# Mutating a minibinder against UPF0260 protein PFL_1499

The target is UPF0260 protein PFL_1499.

Target sequence: MAAKVEPFWIRKTLEQLDQDEWESLCDGCGLCCLQKLEDEDDNSVYYTRIACKLLDLKTCQCSDYPNRRDSVPDCIQLTPGKADEFKWLPRTCGYRLVSEGKDLPLWHHLVCGDRDAVHHERISQSGRMLAEGSVAEEDWEDHLIFRAG

Starting binder: RLTLEEVLERFERALASDAPVTELYFSDEEVDEELFDELFAEVLRYAHDDPRLNMLVEEQPNGYRIRIRRFRQ

Predicted complex (target, then binder):
């Protein structure tokens, strides 16, 4: 049996990660690109099944990542310097988990070696997301999946 | 002091309810943040599987609340 080597996301701080390590923390779930509703009364934020117009609904990948903020001004920029904002990401997000000093889940591709496990384990909502223009905005509240926070 | 199995049993019992709204609460003494992260993955799975469910997770000062609403369809 091979000895276990402590993985880089346990050994290193966020600022110590190189670009490839940083990008690999993304599990590919696409959840952070889902549209959000804010409750007018208490400012609670809810994730919906309505996908950002740039999100590819089949792959759960952003179709125009470099220019995303021109079209989607609320799109989060994931940099180590913004780690204090990662609490608003889904609790399963690799960037949030590592920023909180936690290990990655067993279905994460860095752990299991399978980039499709996030979809097979139904963590992504692949197959259940709705294109941004397919649902009238007054009906988005019928499509909530979880509250941010 | 709850185990993941005990947490999931409470969650699944709440899901089985016929009520249009069910609330489930876990105190900080019962469930730590790490255990609740595991429950959150289950929330995503159920949200994937049943589009009539709306499940709202909220961290509170002394614990966690899950509110389950059932859309009529």
């Amino acid at each position: 049996m091979a000895a276990k080597v402590e993985p880089f996301w346990i050994r290193k701080t966020l600022e110590q990660l190189d670009q490839d390590e940083w990008e690999s923390l993304c599990d590919g779930c696409g959840l952070c690109c889902l549209q959000k509703l804010e409750d007018e009364d208490d400012n609670s934020v809810y994730y919906t099944r309505i996908a950002c117009k740039l999100l590819d609904l089949k792959t759960c990948q952003c179709s125009d990542y470099p220019n995303r903020r021109d079209s989607v001004p609320d799109c989060i920029q994931l940099t180590p310097g913004k780690a204090d904002e990662f609490k608003w990401l889904p609790r399963t997000c690799g960037y949030r988990l590592v920023s909180e000093g936690k290990d990655l889940p067993l279905w994460h591709h860095l752990v299991c070696g399978d980039r499709d496990a996030v979809h097979h384990e139904r963590i992504s909502q692949s197959g259940r997301m709705l294109a941004e223009g397919s649902v009238a905005e007054e009906d988005w509240e019928d499509h909530l999946i979880f509250r941010a926070g | 002091r709850l185990t993941l199995e005990e947490v999931l049993e409470r969650f699944e019992r709440a899901l089985a309810s016929d009520a249009p709204v069910t609330e489930l609460y876990f105190s900080d003494e019962e469930v730590d943040e790490e255990l609740f992260d595991e429950l959150f993955a289950e929330v995503l799975r159920y949200a994937h599987d049943d589009p009539r469910l709306n499940m709202l997770v909220e961290e509170q000062p002394n614990g966690y609340r899950i509110r389950i609403r059932r859309f009529r369809q």

Every structure and outcome described here is computed, not measured.

## 1. Leu44→Ile/Arg69→Phe

The binder's Leu44, in helix 2, lies against target Phe146 and hydrogen-bonds through its backbone to target Gln125; Arg69, in strand 3, has no stable partner. Compared with the starting design, our first reference, the pair is predicted to be deleterious. No reliable complex emerges, and either mutation could be responsible.

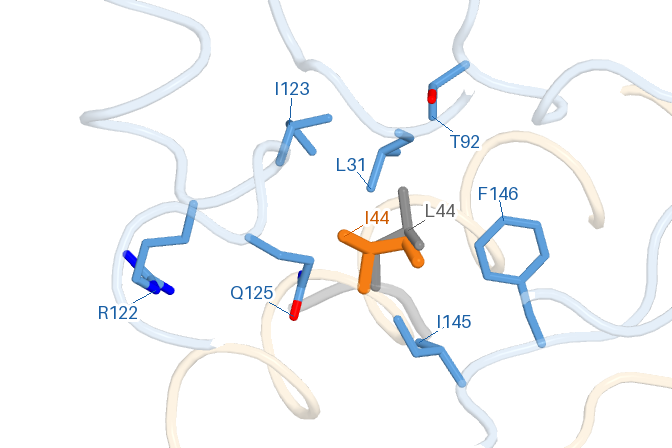
Leu44→Ile near target Gln125 and Phe146, with the old side chain gray, the new one orange and target residues blue. Dashes in these pictures mark polar contacts in a single prediction; the text counts only contacts that most of the models share.

## 2. Ala47→Glu

Ala47, in helix 2, makes backbone hydrogen bonds to target Arg49 and Arg128. The mutation is predicted to be neutral. Glutamate trades the backbone bond to Arg49 for a salt bridge, perhaps an even exchange, and is not kept.

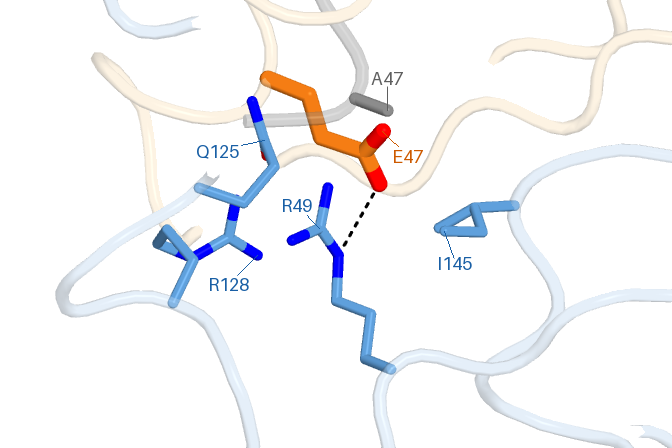
Ala47→Glu with target Arg49 and Arg128.

## 3. Phe36→Tyr/His48→Asn

In helix 2, Phe36 rests on target Arg91, and His48 on target Arg122, Gln125 and Arg128. This variant is favored by the calculation and becomes the reference. Tyr36 keeps the Arg91 contact, while Asn48 hydrogen-bonds to target Arg49 and Gln125. A compact amide may suit this polar patch, though the two mutations share the credit.

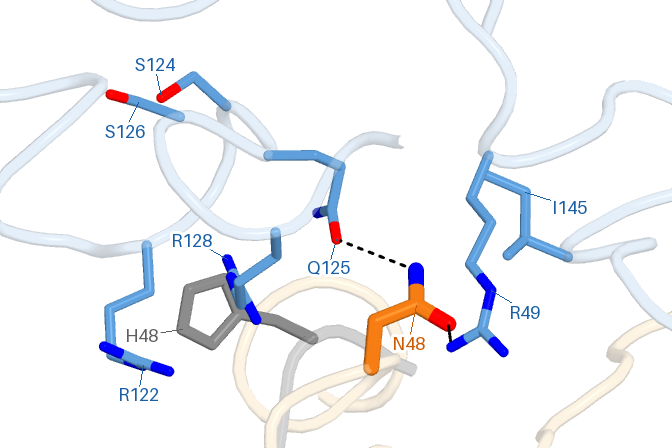
His48→Asn among target Arg49, Arg122, Gln125 and Arg128.

## 4. Met55→Trp

Met55, in strand 2, only grazes target Leu144 and Ile145. Tryptophan leaves predicted binding about the same and is set aside. It leans on Ile145 and pairs its backbone with Leu144, but the binder's Leu56 loses its hydrophobic contacts with target residues 144–146, possibly cancelling the gain.

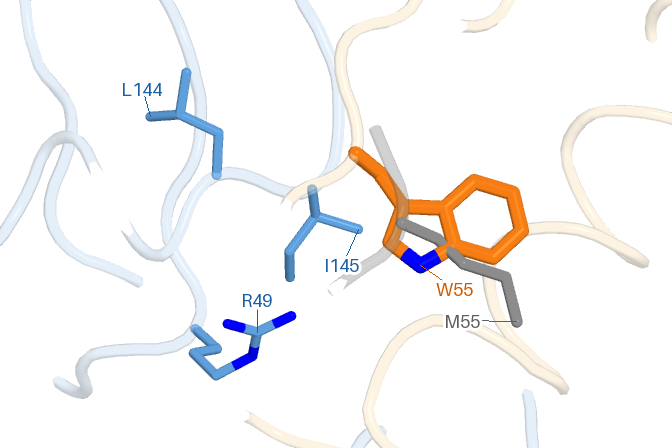
Met55→Trp beside target Leu144 and Ile145.

## 5. Arg45→Asp/Arg69→Lys

Arg45, in helix 2, forms a salt bridge with target Glu121 and lies along target Arg122 and Ile123. In this reference, Arg69 pairs with target Asp142. The variant is strongly disfavored by the calculation, with no dependable placement. Lysine preserves its position's charge, so I suspect the short, acidic aspartate more, although it is not tested alone.

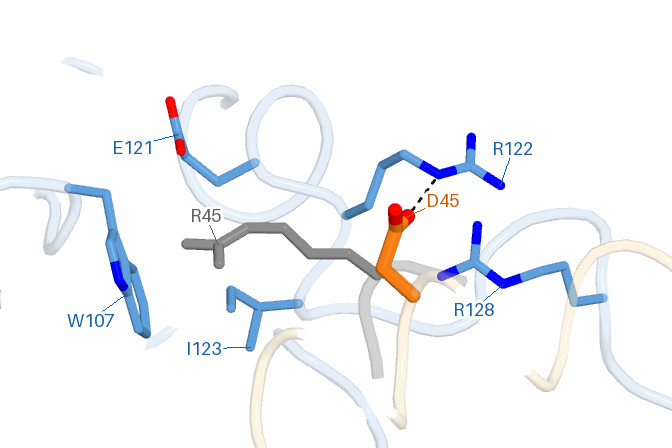
Arg45→Asp near target Glu121, Arg122 and Ile123.

## 6. Leu44→Asp/Ala47→Ser

Leu44 contacts target Phe146, and both binder residues make backbone hydrogen bonds to target Arg128. The pair is expected to hurt badly, and the docking becomes uncertain. Putting a carboxylate against an aromatic face is the likelier cause.

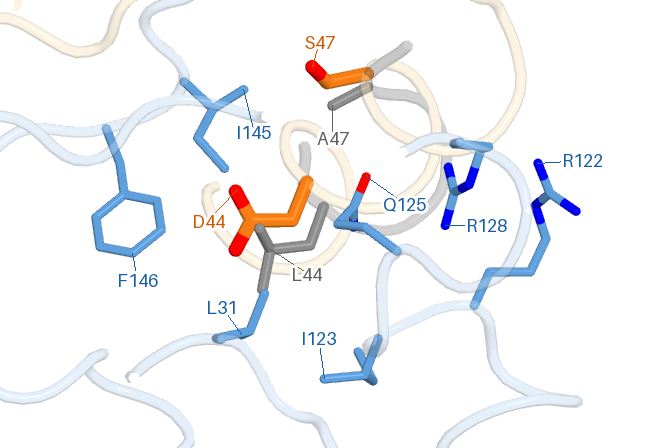
Leu44→Asp/Ala47→Ser laid onto the reference pose, near target Arg128 and Phe146.

## 7. Glu33→Arg/Arg69→Asn

Glu33, in helix 2, forms salt bridges with target Arg91 and Lys102, and Arg69 with target Asp142. This variant is predicted to bind more weakly. Arg33 merely brushes Arg91, and Asn69 finds no lasting partner. Losing charge complementarity at both sites is a plausible explanation.

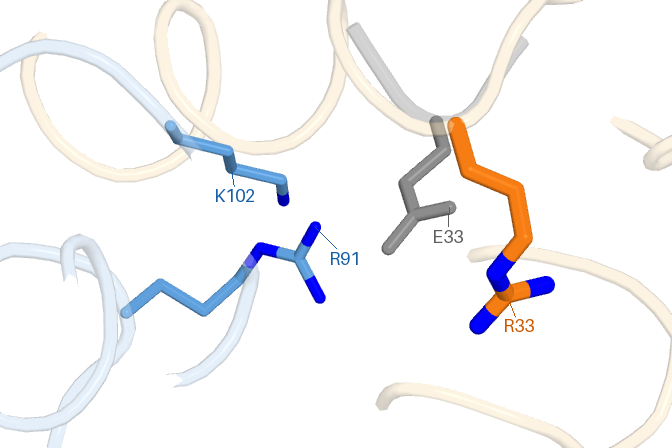
Glu33→Arg with target Arg91 and Lys102.

## 8. Phe40→Leu/Asp49→Asn

In helix 2, Phe40 nestles against target Arg91, Thr92 and Phe146, while Asp49 pairs with target Arg122 and Arg128. The mutations are predicted to diminish binding sharply, leaving no trustworthy pose. An aromatic ring and a complementary charge vanish together, and either may matter.

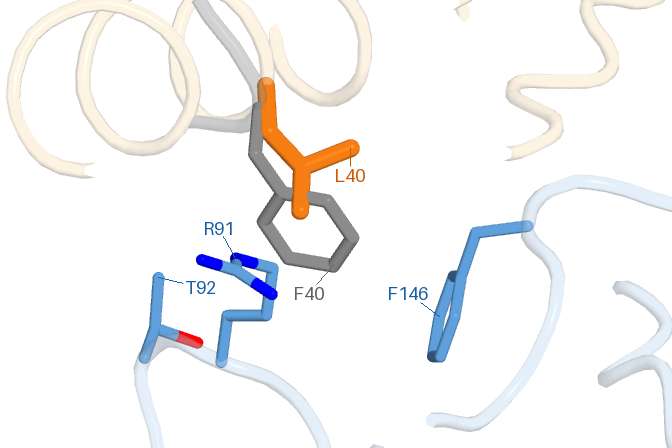
Phe40→Leu laid onto the reference pose, near target Arg91, Thr92 and Phe146.

## 9. Phe40→Val/Val57→Met

Here the change at Phe40 accompanies one at Val57, whose backbone pairs strand 2 with target Ile145 and Arg147. Both binder side chains touch target Phe146. The variant is predicted to be severely deleterious and cannot be placed reliably. Valine may underfill the ring's space, and methionine may support the strand less well than a β-branched residue.

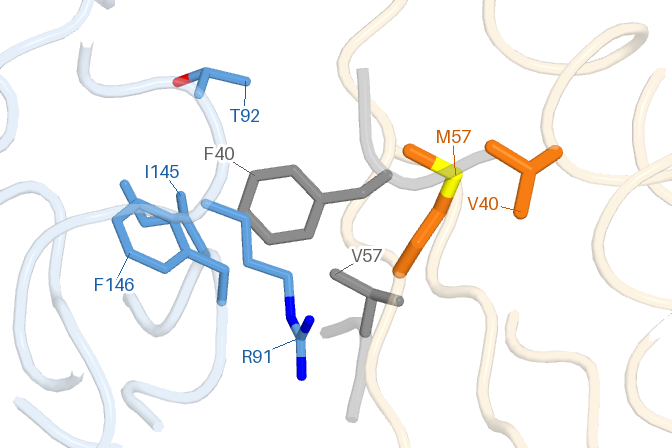
Phe40→Val/Val57→Met near target Arg91, Thr92, Ile145 and Phe146.

## 10. Phe40→Asn/Arg45→Trp

These mutations remove the ring beside target Phe146 and the charge facing target Glu121. The calculation heavily disfavors the pair and settles on no convincing complex. Loss of Phe40 is the common thread in this and the previous two variants, suggesting that the ring matters, though it never changes alone.

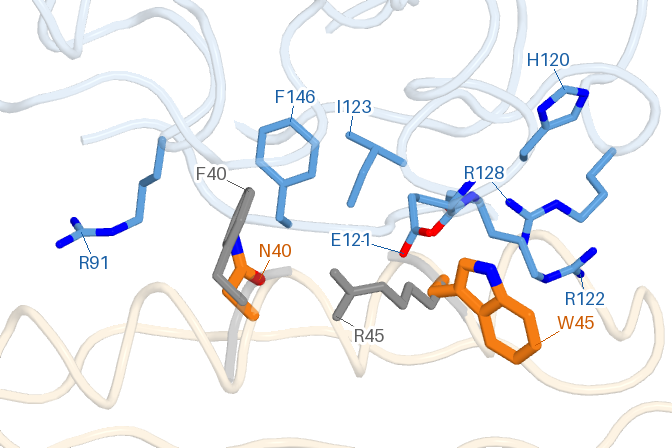
Phe40→Asn/Arg45→Trp laid onto the reference pose, near target Arg91, Glu121, Arg122 and Phe146.

## 11. Leu44→Tyr

Leu44, the binder's aliphatic contact with target Phe146, now changes by itself. Tyrosine is predicted to bind far more weakly, with no well-defined pose. Alongside the isoleucine and aspartate variants, this suggests a snug, nonpolar site that is particular about shape.

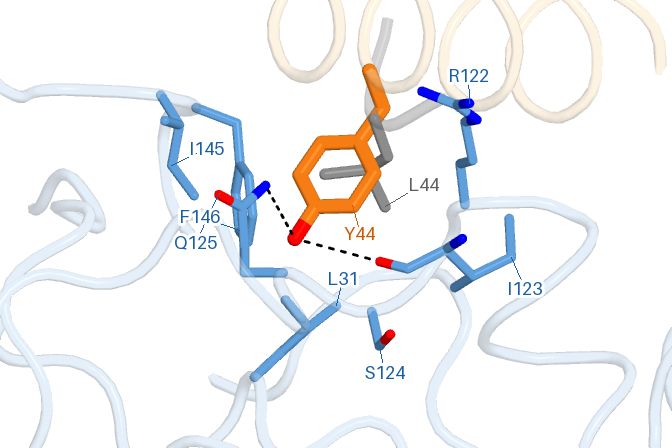
Leu44→Tyr near target Leu31, Gln125 and Phe146.

## 12. Glu33→Ala/Leu44→Tyr

The same replacement beside target Phe146 is combined with removal of Glu33's salt bridges to target Arg91 and Lys102. This is expected to hurt greatly, and the placement is again unreliable. Tyr44 is enough to account for that, so we learn little about Ala33.

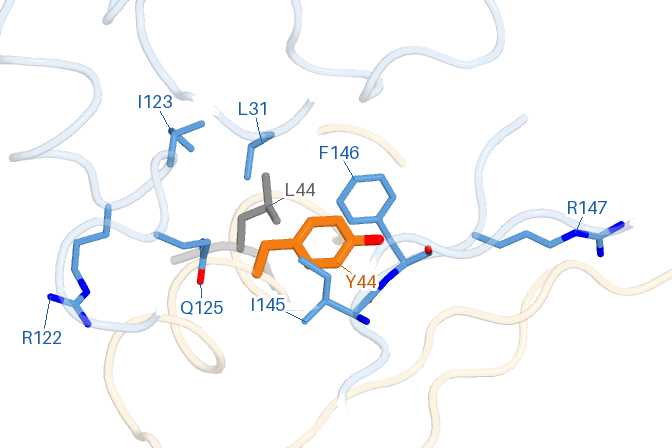
Leu44→Tyr laid onto the reference pose, near target Leu31, Gln125 and Phe146.

## 13. Met55→Ile/Phe71→Leu

Met55 skims target Leu144 and Ile145, and Phe71, in a loop, skims target Asp142. The pair is predicted to be neutral and is not retained. Ile55 remains marginal and Leu71 has no persistent contact, as one might expect of peripheral positions.

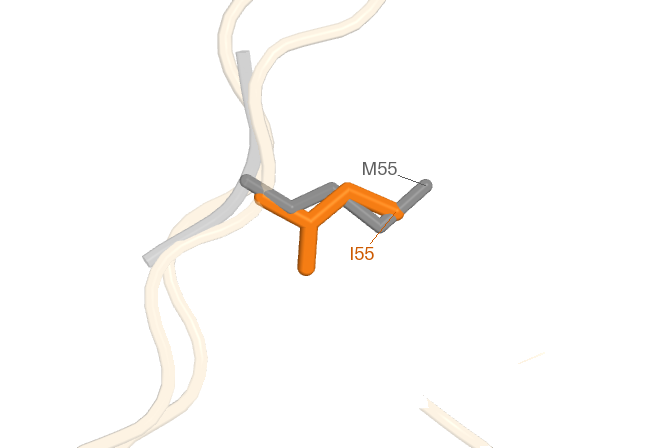
Met55→Ile, with no target residue close enough to be drawn.

## 14. Asp50→Asn/Met55→Leu

Asp50, in a loop, has no regular partner, and Met55 sits lightly by target Leu144 and Ile145. The variant is predicted to be beneficial and becomes the reference. Asn50 stays unengaged, and Leu55 adds only a faint touch on target Arg128. Helix 2 gains some packing against target Gln125, Arg122 and Arg128 but loses backbone hydrogen bonds, so the contacts do not clearly explain the result.

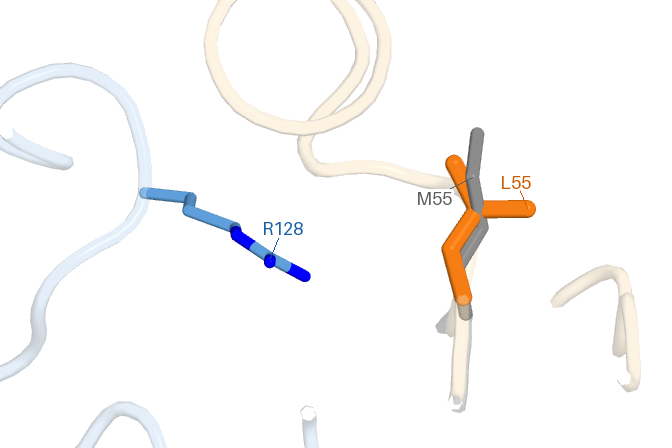
Met55→Leu beside target Arg128.

## 15. Leu56→Phe/Val57→Ile

In strand 2, Leu56 meets target Tyr46, Leu144, Ile145 and Phe146, while Val57 pairs its backbone with target Ile145 and Arg147. The pair is predicted to boost binding and is carried forward. Both positions keep their partners, and the binder's Glu58 exchanges a hydrogen bond to Tyr46 for a salt bridge with Arg147. Phenylalanine may cover the hydrophobic patch more fully, while isoleucine preserves the β-branching that strands favor.

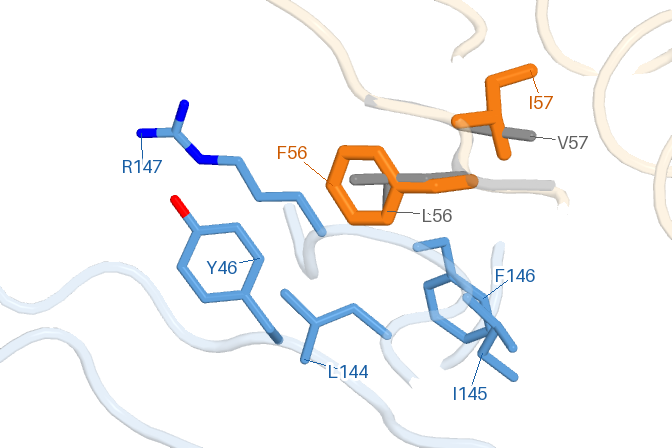
Leu56→Phe/Val57→Ile against target Tyr46 and Leu144 through Arg147.

## 16. Ala47→Gly

Ala47 now rests against target Arg128. The glycine variant is predicted to bind more tightly and becomes the reference. Gly47 has only glancing contact with target Gln125 and Arg128, but the binder's Leu44 regains its contact with target Phe146. Removing the methyl may let helix 2 seat better, although the neutral result with glutamate shows that size is not the whole story.

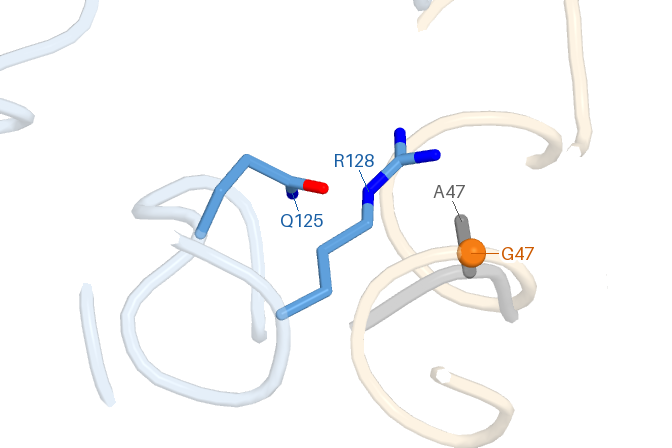
Ala47→Gly near target Gln125 and Arg128.

## 17. Tyr36→Phe/Gly47→Ala

Tyr36, against target Arg91, and Gly47, near target Arg128, both revert to their starting identities. The variant is disfavored by the calculation. Phe36 still meets Arg91, but Ala47 returns to Arg128 and the binder's Leu44 leaves target Phe146. This mirrors the previous variant, so alanine could explain the loss, leaving the value of tyrosine's hydroxyl unresolved.

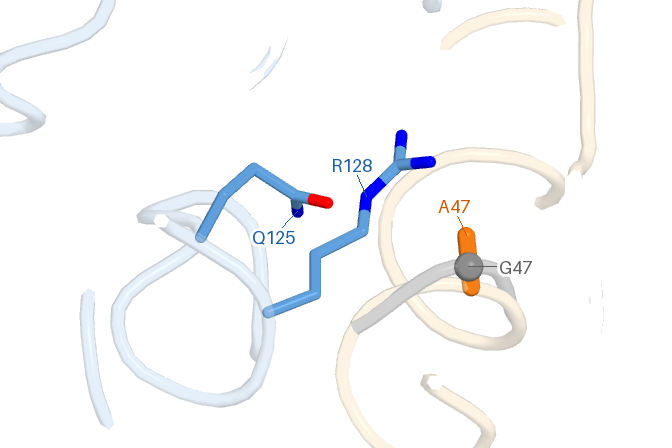
Gly47→Ala near target Gln125 and Arg128.

## 18. Arg45→Phe/Glu58→Arg

Arg45 lies along target Arg122, despite their like charges, and target Ile123; Glu58 forms a salt bridge with target Arg147. The pair is predicted to be strongly deleterious. Phe45 finds target Glu121 and Arg122, but Arg58 hardly reaches Arg147, and the binder's Asp37 loses its bridge to target Lys102. Repulsion at position 58 is plausible, though the ring at 45 may also contribute.

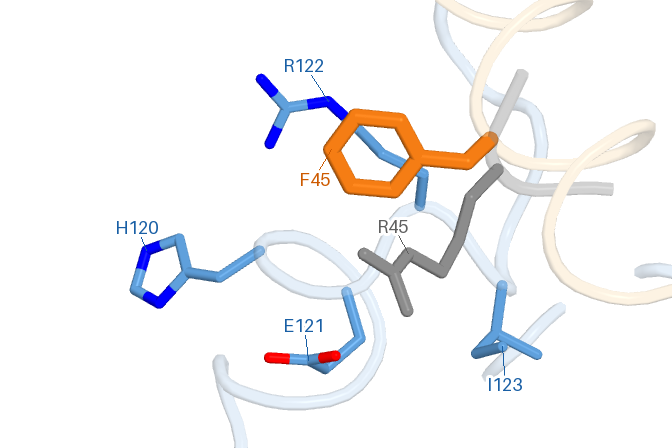
Arg45→Phe near target Glu121, Arg122 and Ile123.

## 19. Phe56→Leu

Phe56 covers target Tyr46, Leu144, Ile145 and Phe146. Restoring leucine alone is expected to hurt, so the reference stands. Leucine reaches the same residues, but the binder's Glu58 loses its bridge to target Arg147. This isolates a benefit of phenylalanine, probably through fuller packing.

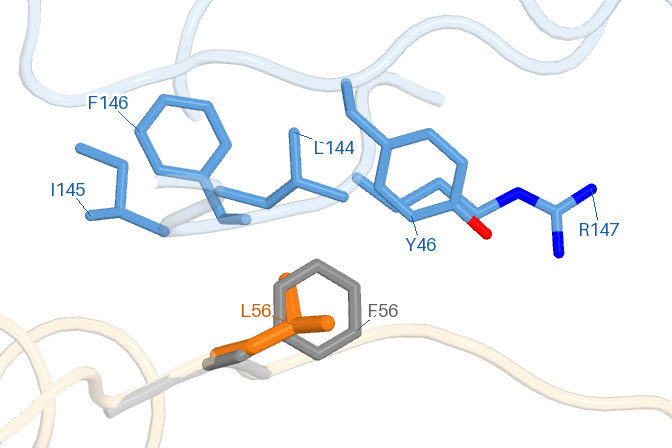
Phe56→Leu against target Tyr46, Leu144, Ile145 and Phe146.

## What the predictions favor

The best design is variant 16, carrying Phe36→Tyr/Ala47→Gly/His48→Asn/Asp50→Asn/Met55→Leu/Leu56→Phe/Val57→Ile. It has a confidently modelled interface and is predicted to bind far more tightly than the start.

Final binder: RLTLEEVLERFERALASDAPVTELYFSDEEVDEELYDELFAEVLRYGNDNPRLNLFIEEQPNGYRIRIRRFRQ

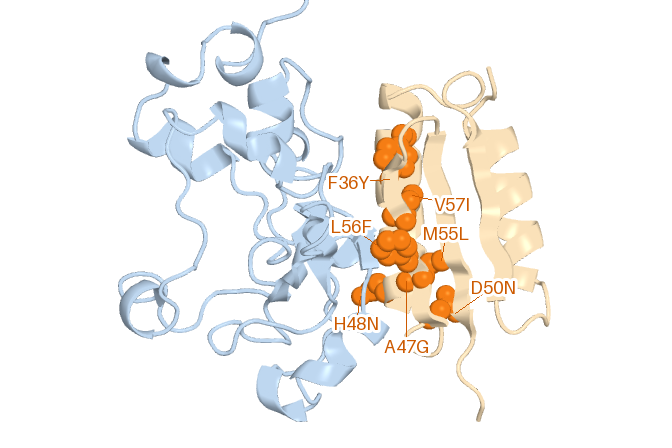
The final complex, target pale blue and binder pale orange, with side chains that differ from the start as orange spheres.

The predictions favor a hydrophobic cluster around target Phe146, built from the binder's Phe40, Leu44 and Phe56, with β-branched Ile57 pairing strand 2 to the target's backbone. Single mutations support leucine over tyrosine at 44, phenylalanine over leucine at 56, and glycine over alanine at 47.

Around this cluster, the target's basic surface appears to want acids: the binder's Glu33 and Asp37 for target Arg91 and Lys102, Asp49 for target Arg122, and Glu58 for target Arg147. On the binder, an aromatic at 36 and a small amide at 48 complete the fit, while position 55 is tolerant.

The changes to avoid are altering the shape or polarity of Leu44, shrinking Phe40, replacing Arg45, and putting positive charge at 33 or 58. Apart from tyrosine at 44, these warnings rest on paired mutations and are less certain.